Target, the Thoeris protein ThsB TIR-like domain-containing protein: MATTRHKVFVSFHEKDRKYRKLFAEGMGADVVDKSVGDGDIDPDLKVDTTRGKISDEFIADATVTVVLVGRCTWQRKHVDWEIGSSLRDTRRNSRCGMIGILLPTHADFGKPKFRESLVPPRLADNAGWDGSFAKIYDWPDPWNTGTVRRWIHAAFGRRDTIVPDNSRRQFGHNRSGSCGKGWTD

Starting minibinder: MTAEDLKWLSENEQRRLRHELRRLERLKKDGPDGEFTEEDERRYQELKRIEKEAGPKWLSDLDDATKP

This is the structural model for those sequences.
Amino acid sequence: MATTRHKVFVSFHEKDRKYRKLFAEGMGADVVDKSVGDGDIDPDLKVDTTRGKISDEFIADATVTVVLVGRCTWQRKHVDWEIGSSLRDTRRNSRCGMIGILLPTHADFGKPKFRESLVPPRLADNAGWDGSFAKIYDWPDPWNTGTVRRWIHAAFGRRDTIVPDNSRRQFGHNRSGSCGKGWTD
Amino acid sequence: MTAEDLKWLSENEQRRLRHELRRLERLKKDGPDGEFTEEDERRYQELKRIEKEAGPKWLSDLDDATKP
Repeated sequence: MATTRHKVFVSFHEKDRKYRKLFAEGMGADVVDKSVGDGDIDPDLKVDTTRGKISDEFIADATVTVVLVGRCTWQRKHVDWEIGSSLRDTRRNSRCGMIGILLPTHADFGKPKFRESLVPPRLADNAGWDGSFAKIYDWPDPWNTGTVRRWIHAAFGRRDTIVPDNSRRQFGHNRSGSCGKGWTD
Repeated sequence: MTAEDLKWLSENEQRRLRHELRRLERLKKDGPDGEFTEEDERRYQELKRIEKEAGPKWLSDLDDATKP
């Protein structure tokens, strides 16, 4: 039985672009070919306006968002913005399902647990328990498209059955400091 | 529920309670007027009592999450 395919938006840190390319090569036409970059969004816009623009212009018709989590991904404001837009549910822009994938460069890759402070905070707010809206997996080694499609299909199902937490204040700026230290609340 | 009840919960179930408490804290502090209900306040107070009784390390001890 073939897994149903879903259109996917990918959120990632620029330093991890090689993994974003490998992900797109593995997933093919499933992946929306857009990402939010510096200067794409007026930093003075209100939170709801920013999220609407990201949903309309970048997420587009994707129904699941995949966050590629590298060493420094938790610091990036546009990753936080993309997650916030994905979790938002309005008449105009339906909520996306969500997964995170730890990249081989992440400190907790290959371990049985991950530290929440080393993943984007808005993703961490929604992952790590049996009923969580999102799940966080390791990058498959070797790559396995079927496995990733199954994760995405499960996330698609959760988007209508579980209410995510989008209450965290949006990043105003990129975070700084050592990527390995992680964030604090 | 009380802090004693935590010993009957899996780590994942305790993590859900921690996230619920953090969400309620954010809504109480920064949420839209009128969206924090009486039921939310009762649940928030219940979880704050659990945090106080369990001690400050309870929330920090749940920072590592098991992968699926």

All structures and binding effects described here are computed predictions, and none has been measured.

## Round 1: D63L+D64F

The predicted binding outcome for D63L+D64F, compared with the starting design, is a gain. Binder position 63, in helix 4, keeps its backbone hydrogen bond with target Glu116. In the binder's strand, Phe64 lies against target Lys113 and Arg115, where aspartate reached only Lys113. Broader packing or the removal of two negative charges may help, but their effects cannot be separated. Both replacements carry forward into the incumbent.

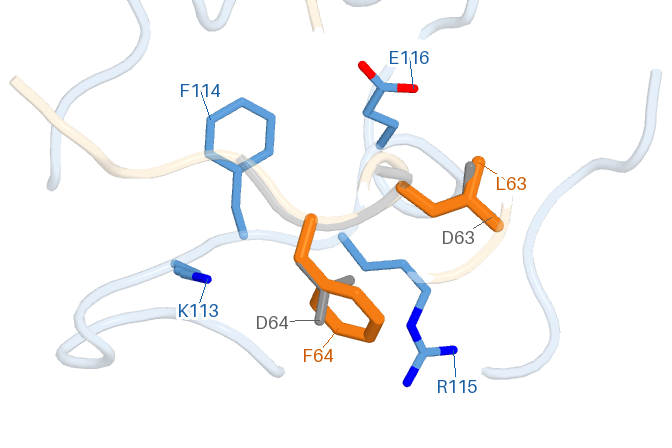
D63L+D64F near target Lys113, Phe114, Arg115 and Glu116, with old side chains gray, new ones orange and target residues blue. Dashes in these pictures mark polar contacts in a single prediction; only those that persist from model to model count as bonds in the text.

## Round 2: N12S

N12S is predicted to be beneficial for binding relative to the incumbent. In binder helix 2, the incumbent's Asn12 touches only target Trp129. Serine keeps that contact and hydrogen-bonds to both the backbone and side chain of target Asp130, suggesting that a short hydroxyl side chain fits this spot. Ser12 is kept.

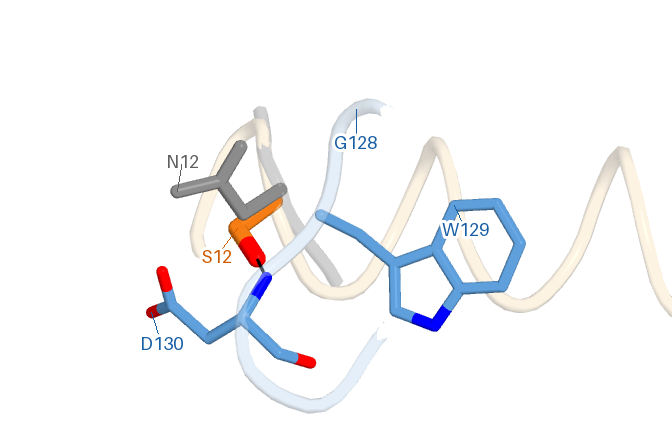
N12S beside target Trp129 and Asp130.

## Round 3: R15N

What R15N does to modelled binding is weaken it. Asparagine at this helix 2 position preserves the hydrogen bond to the backbone of target Gly128 but gives up arginine's packing and salt bridge with target Glu116. Binder Arg18 also loses its bridge to Glu116, and the double loss may explain the decline. Arg15 stays.

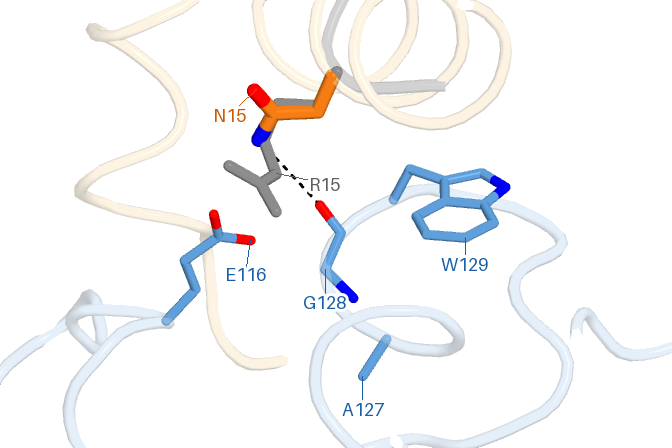
R15N beside target Glu116 and Gly128.

## Round 4: A65Y+K67G

Against the incumbent, the computed outcome for A65Y+K67G is a loss. Tyr65, in the binder's strand, adds contacts with target Glu116 and Ala127. In the terminal loop, however, Gly67 forfeits lysine's salt bridge to target Asp138 and its hydrogen bonds to the target backbone at Asp108, Lys111 and Pro112. Those losses plausibly outweigh anything tyrosine offers, though neither replacement is isolated. Both are dropped.

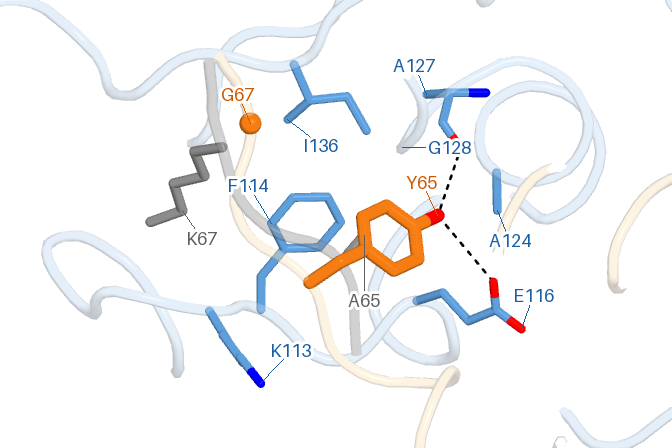
A65Y+K67G among target Phe114, Glu116, Ala127 and Ile136.

## Round 5: E11D+F64Q

E11D+F64Q is expected to be neutral for binding relative to the incumbent. The shorter Asp11 in binder helix 2 loses the salt bridge to target Lys113, while Gln64 rests on target Lys113 and Arg115 as phenylalanine does. Unless the effects offset each other, neither the bridge nor the ring seems essential. The incumbent stands.

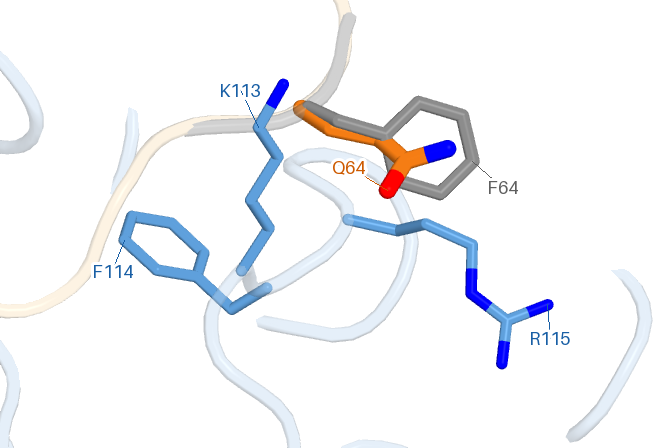
F64Q beside target Lys113 and Arg115.

## Round 6: R23F+L63D

What R23F+L63D does to predicted binding is weaken it greatly. Phe23, in binder helix 2, still touches target Asp165 and adds Ser167, while binder Asp63 keeps the backbone bond to target Glu116. These contacts do not explain the drop. Charge might, since the pair removes a positive group near one target acid and puts a negative group near another. Neither replacement is kept.

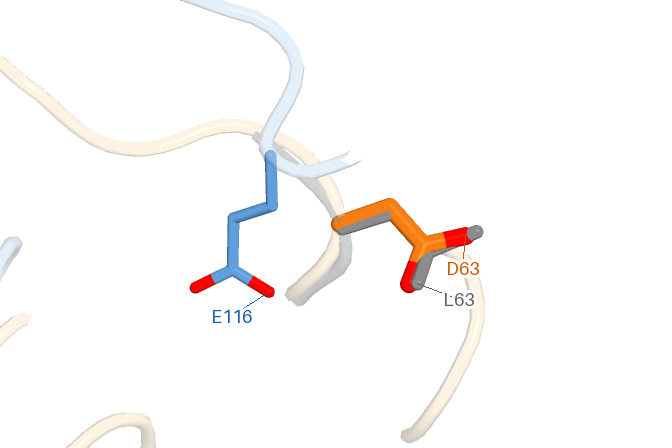
L63D beside target Glu116.

## Round 7: F64M

The modelled binding outcome for F64M, set against the incumbent, is a wash. Methionine maintains the strand's contacts with target Lys113 and Arg115 and also reaches Phe114. A flexible nonpolar chain apparently serves as well as a ring, and Phe64 remains.

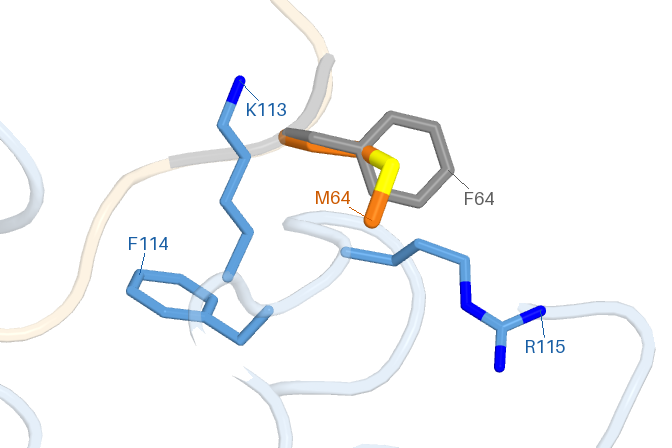
F64M beside target Lys113, Phe114 and Arg115.

## Round 8: R18H+K67A

R18H+K67A is predicted to be highly detrimental to binding relative to the incumbent. His18, in binder helix 2, loses the salt bridge to target Glu116, as does binder Arg15. Ala67 leaves target Asp108, Lys111, Pro112 and Asp138, instead forming a backbone hydrogen bond with target Ile136. Charge pairing fails at two sites, so either replacement could be responsible. Both are discarded.

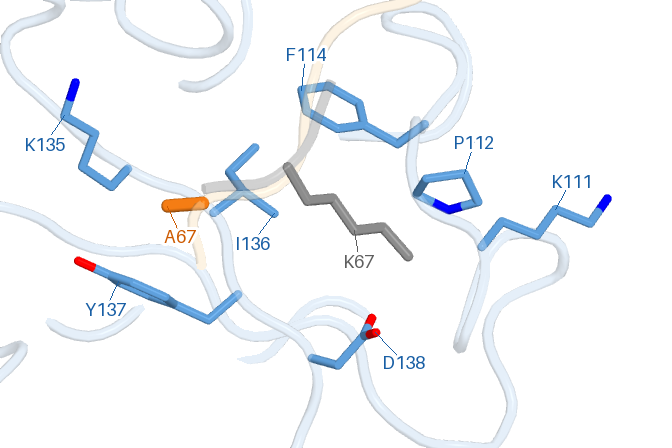
K67A among target Lys111, Pro112, Ile136 and Asp138.

## Round 9: R15E

What R15E does to computed binding is weaken it sharply. Glutamate only grazes the target, losing arginine's salt bridge to Glu116 and hydrogen bond to Gly128, and binder Arg18 loses its bridge too. Repulsion from target Glu116 may be why this costs more than neutral asparagine does. The incumbent is unchanged.

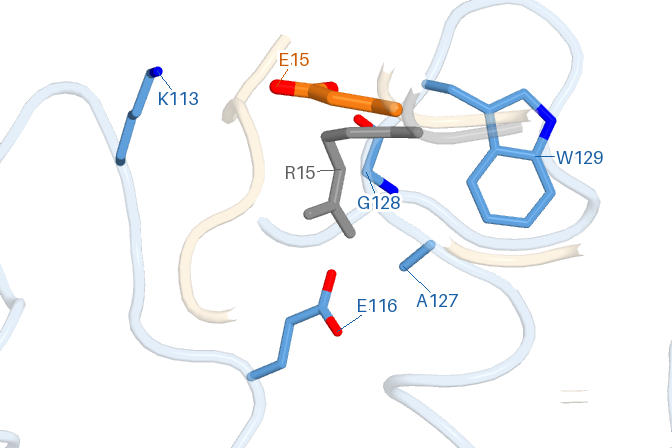
R15E near target Lys113, Glu116, Gly128 and Trp129.

## Round 10: R26K

With the incumbent as the comparison, the predicted outcome for R26K is a large loss. Lysine at this helix 2 position retains the salt bridges to target Asp125 and Asp165, but loses the hydrogen bond to target Ser167 and the packing against Ser167 and Arg168. Binder Lys67 also sheds some contacts. Positive charge alone appears insufficient here, probably because arginine's broad, flat guanidinium group can engage more partners at once. Arg26 stays.

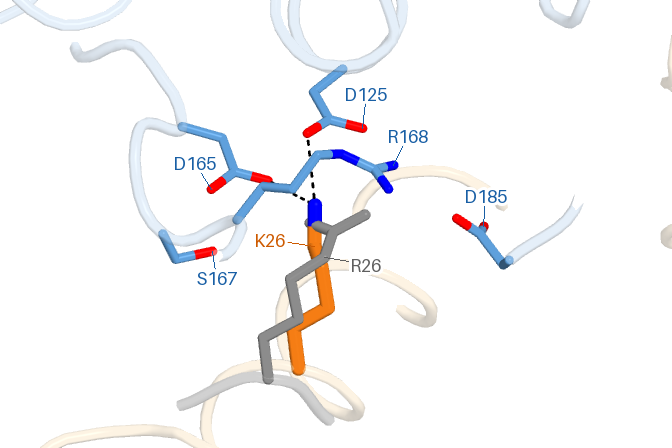
R26K among target Asp125, Asp165, Ser167 and Arg168.

## Round 11: F64I

F64I is expected to be neutral for binding compared with the incumbent, and is not adopted. Isoleucine covers target Lys113 and Arg115 much as phenylalanine does. Binder Arg15 loses its salt bridge to target Glu116 at no evident cost, which suggests that this bridge is dispensable while binder Arg18 keeps its own.

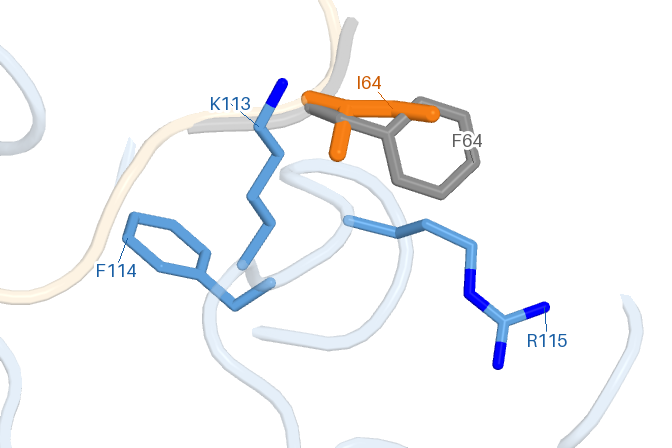
F64I beside target Lys113 and Arg115.

## Round 12: R15Q+A65V

What R15Q+A65V does to predicted binding is strengthen it. Binder Gln15 sits against target Gly128, giving up the hydrogen bond there and the bridge to target Glu116. Unlike with asparagine or glutamate at this position, binder Arg18 keeps its bridge. Val65 retains alanine's backbone bond with target Phe114 and its contacts with Phe114 and Gly128. Valine favors strands and may fill the space better, but the contacts do not clearly explain the gain, and neither replacement can be credited alone. Both join the incumbent.

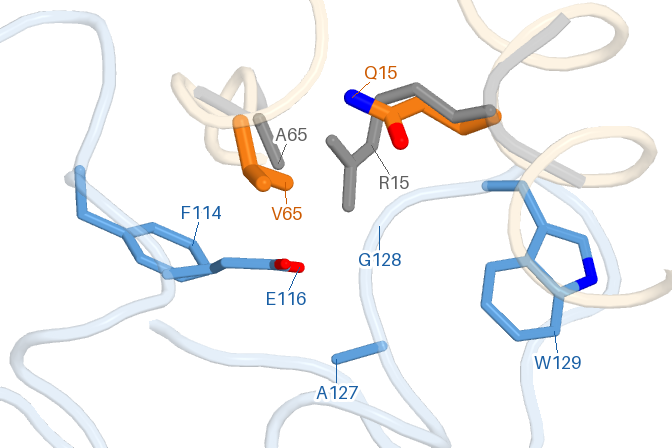
R15Q+A65V near target Phe114, Glu116 and Gly128.

## Round 13: F64V

The computed binding outcome for F64V, against the new incumbent, is a wash. The smaller valine still touches target Lys113 but no longer reaches Arg115, so that contact seems to contribute little. Phe64 is retained.

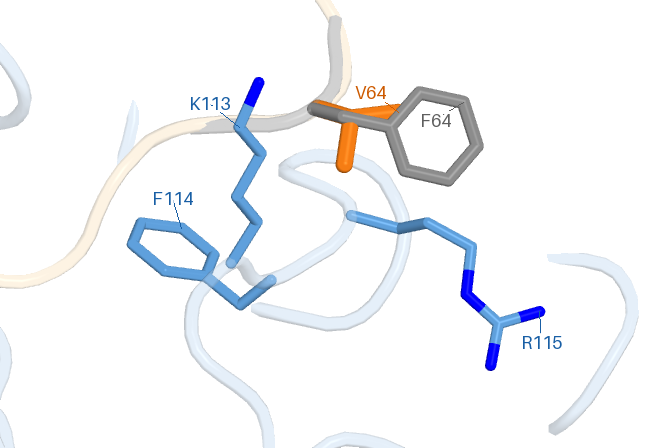
F64V beside target Lys113 and Arg115.

## Round 14: K67E

K67E is predicted to be severely detrimental to binding relative to the incumbent. Glutamate loses lysine's bridge to target Asp138 and its hydrogen bonds to the target's loop backbone, settling against target Lys135, Ile136 and Tyr137. The binder shifts, and its Ser12 and Arg18 lose their links to the side chains of target Asp130 and Glu116. This single replacement supports an anchoring role for Lys67, with repulsion from Asp138 a likely added penalty. Lys67 stays.

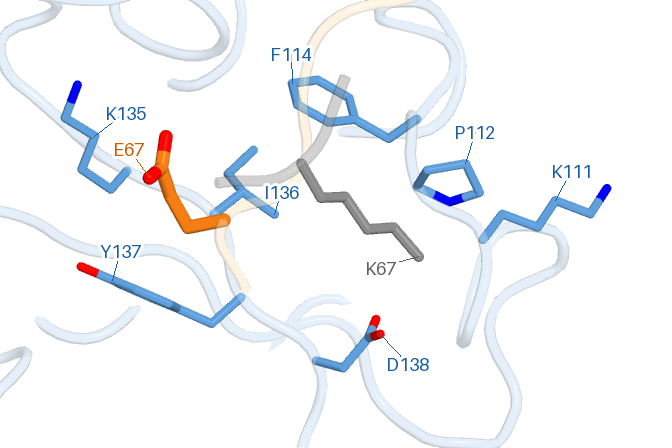
K67E among target Lys135, Ile136, Tyr137 and Asp138.

## Round 15: R16M

R16M leaves modelled binding about as it is. In binder helix 2, methionine leans on target Trp129 just as arginine does, suggesting that this contact depends on side-chain surface more than charge. The incumbent keeps Arg16.

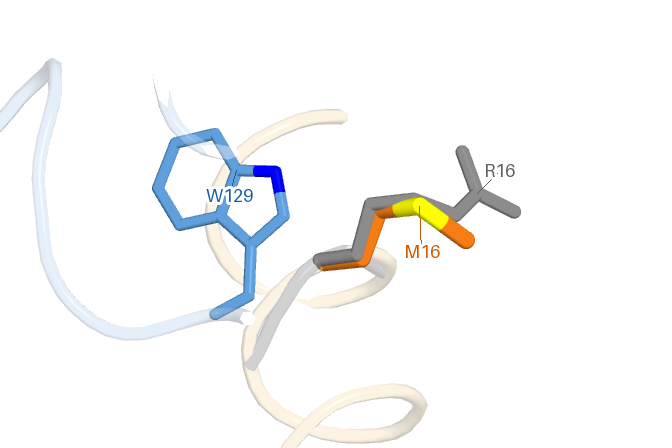
R16M beside target Trp129.

## Round 16: T66E

The predicted binding outcome for T66E, compared with the incumbent, is a wash. Thr66 in the binder's strand only brushes target Pro112 and Lys113. Glutamate makes fuller contact with Lys113 but forms no salt bridge, which may be why it adds nothing. Thr66 remains.

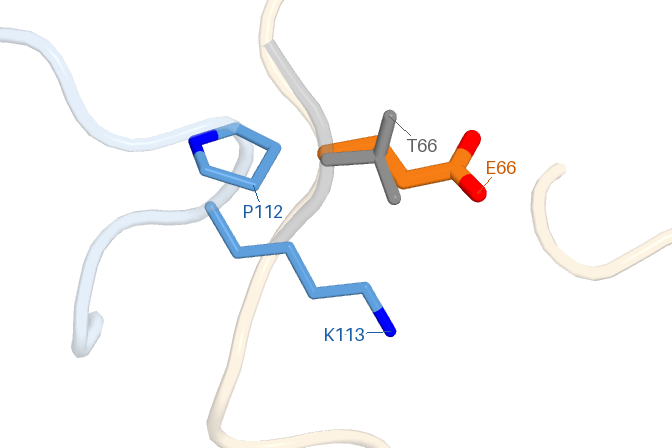
T66E beside target Pro112 and Lys113.

## The final design

The best design carries N12S+R15Q+D63L+D64F+A65V. It is predicted to bind far better than the start, and its interface is modelled with confidence.

Final sequence: MTAEDLKWLSESEQQRLRHELRRLERLKKDGPDGEFTEEDERRYQELKRIEKEAGPKWLSDLLFVTKP

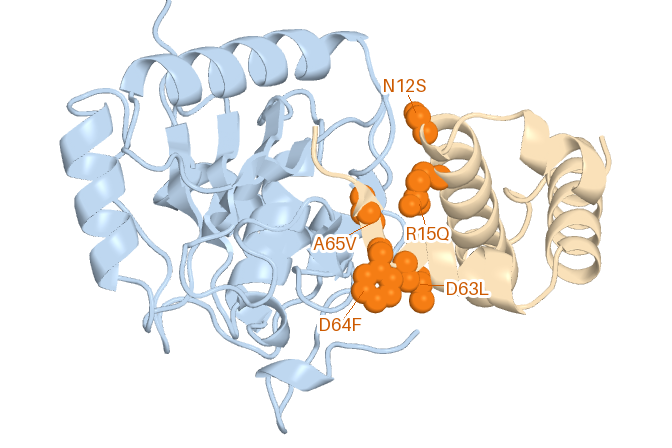
The final complex, with the target pale blue, the binder pale orange and side chains that differ from the start as orange spheres.

## What this target wants

The predictions favor positive binder side chains facing the target's acids. The clearest cases are lysine at 67, which links target Asp138 with the nearby loop backbone, and arginine at 26, which spans target Asp125, Asp165 and Ser167. Binder Arg18, facing target Glu116, and Arg23, near target Asp165, also look worth keeping, although each is replaced only as part of a pair.

Elsewhere on the binder, the predictions favor serine at 12 for hydrogen bonding to target Asp130, and glutamine at 15 together with valine at 65. Positions 63 and 65 pair with the target backbone at Glu116 and Phe114, and leucine at 63 appears preferable to aspartate, again on paired evidence. Position 64 accepts varied uncharged side chains, while 11, 16 and 66 tolerate the replacements tried.

The predictions disfavor glutamate at binder positions 15 and 67, asparagine at 15, and probably any trimming of Lys67 to a tiny residue. Even lysine at 26, which preserves the charge, is one to avoid.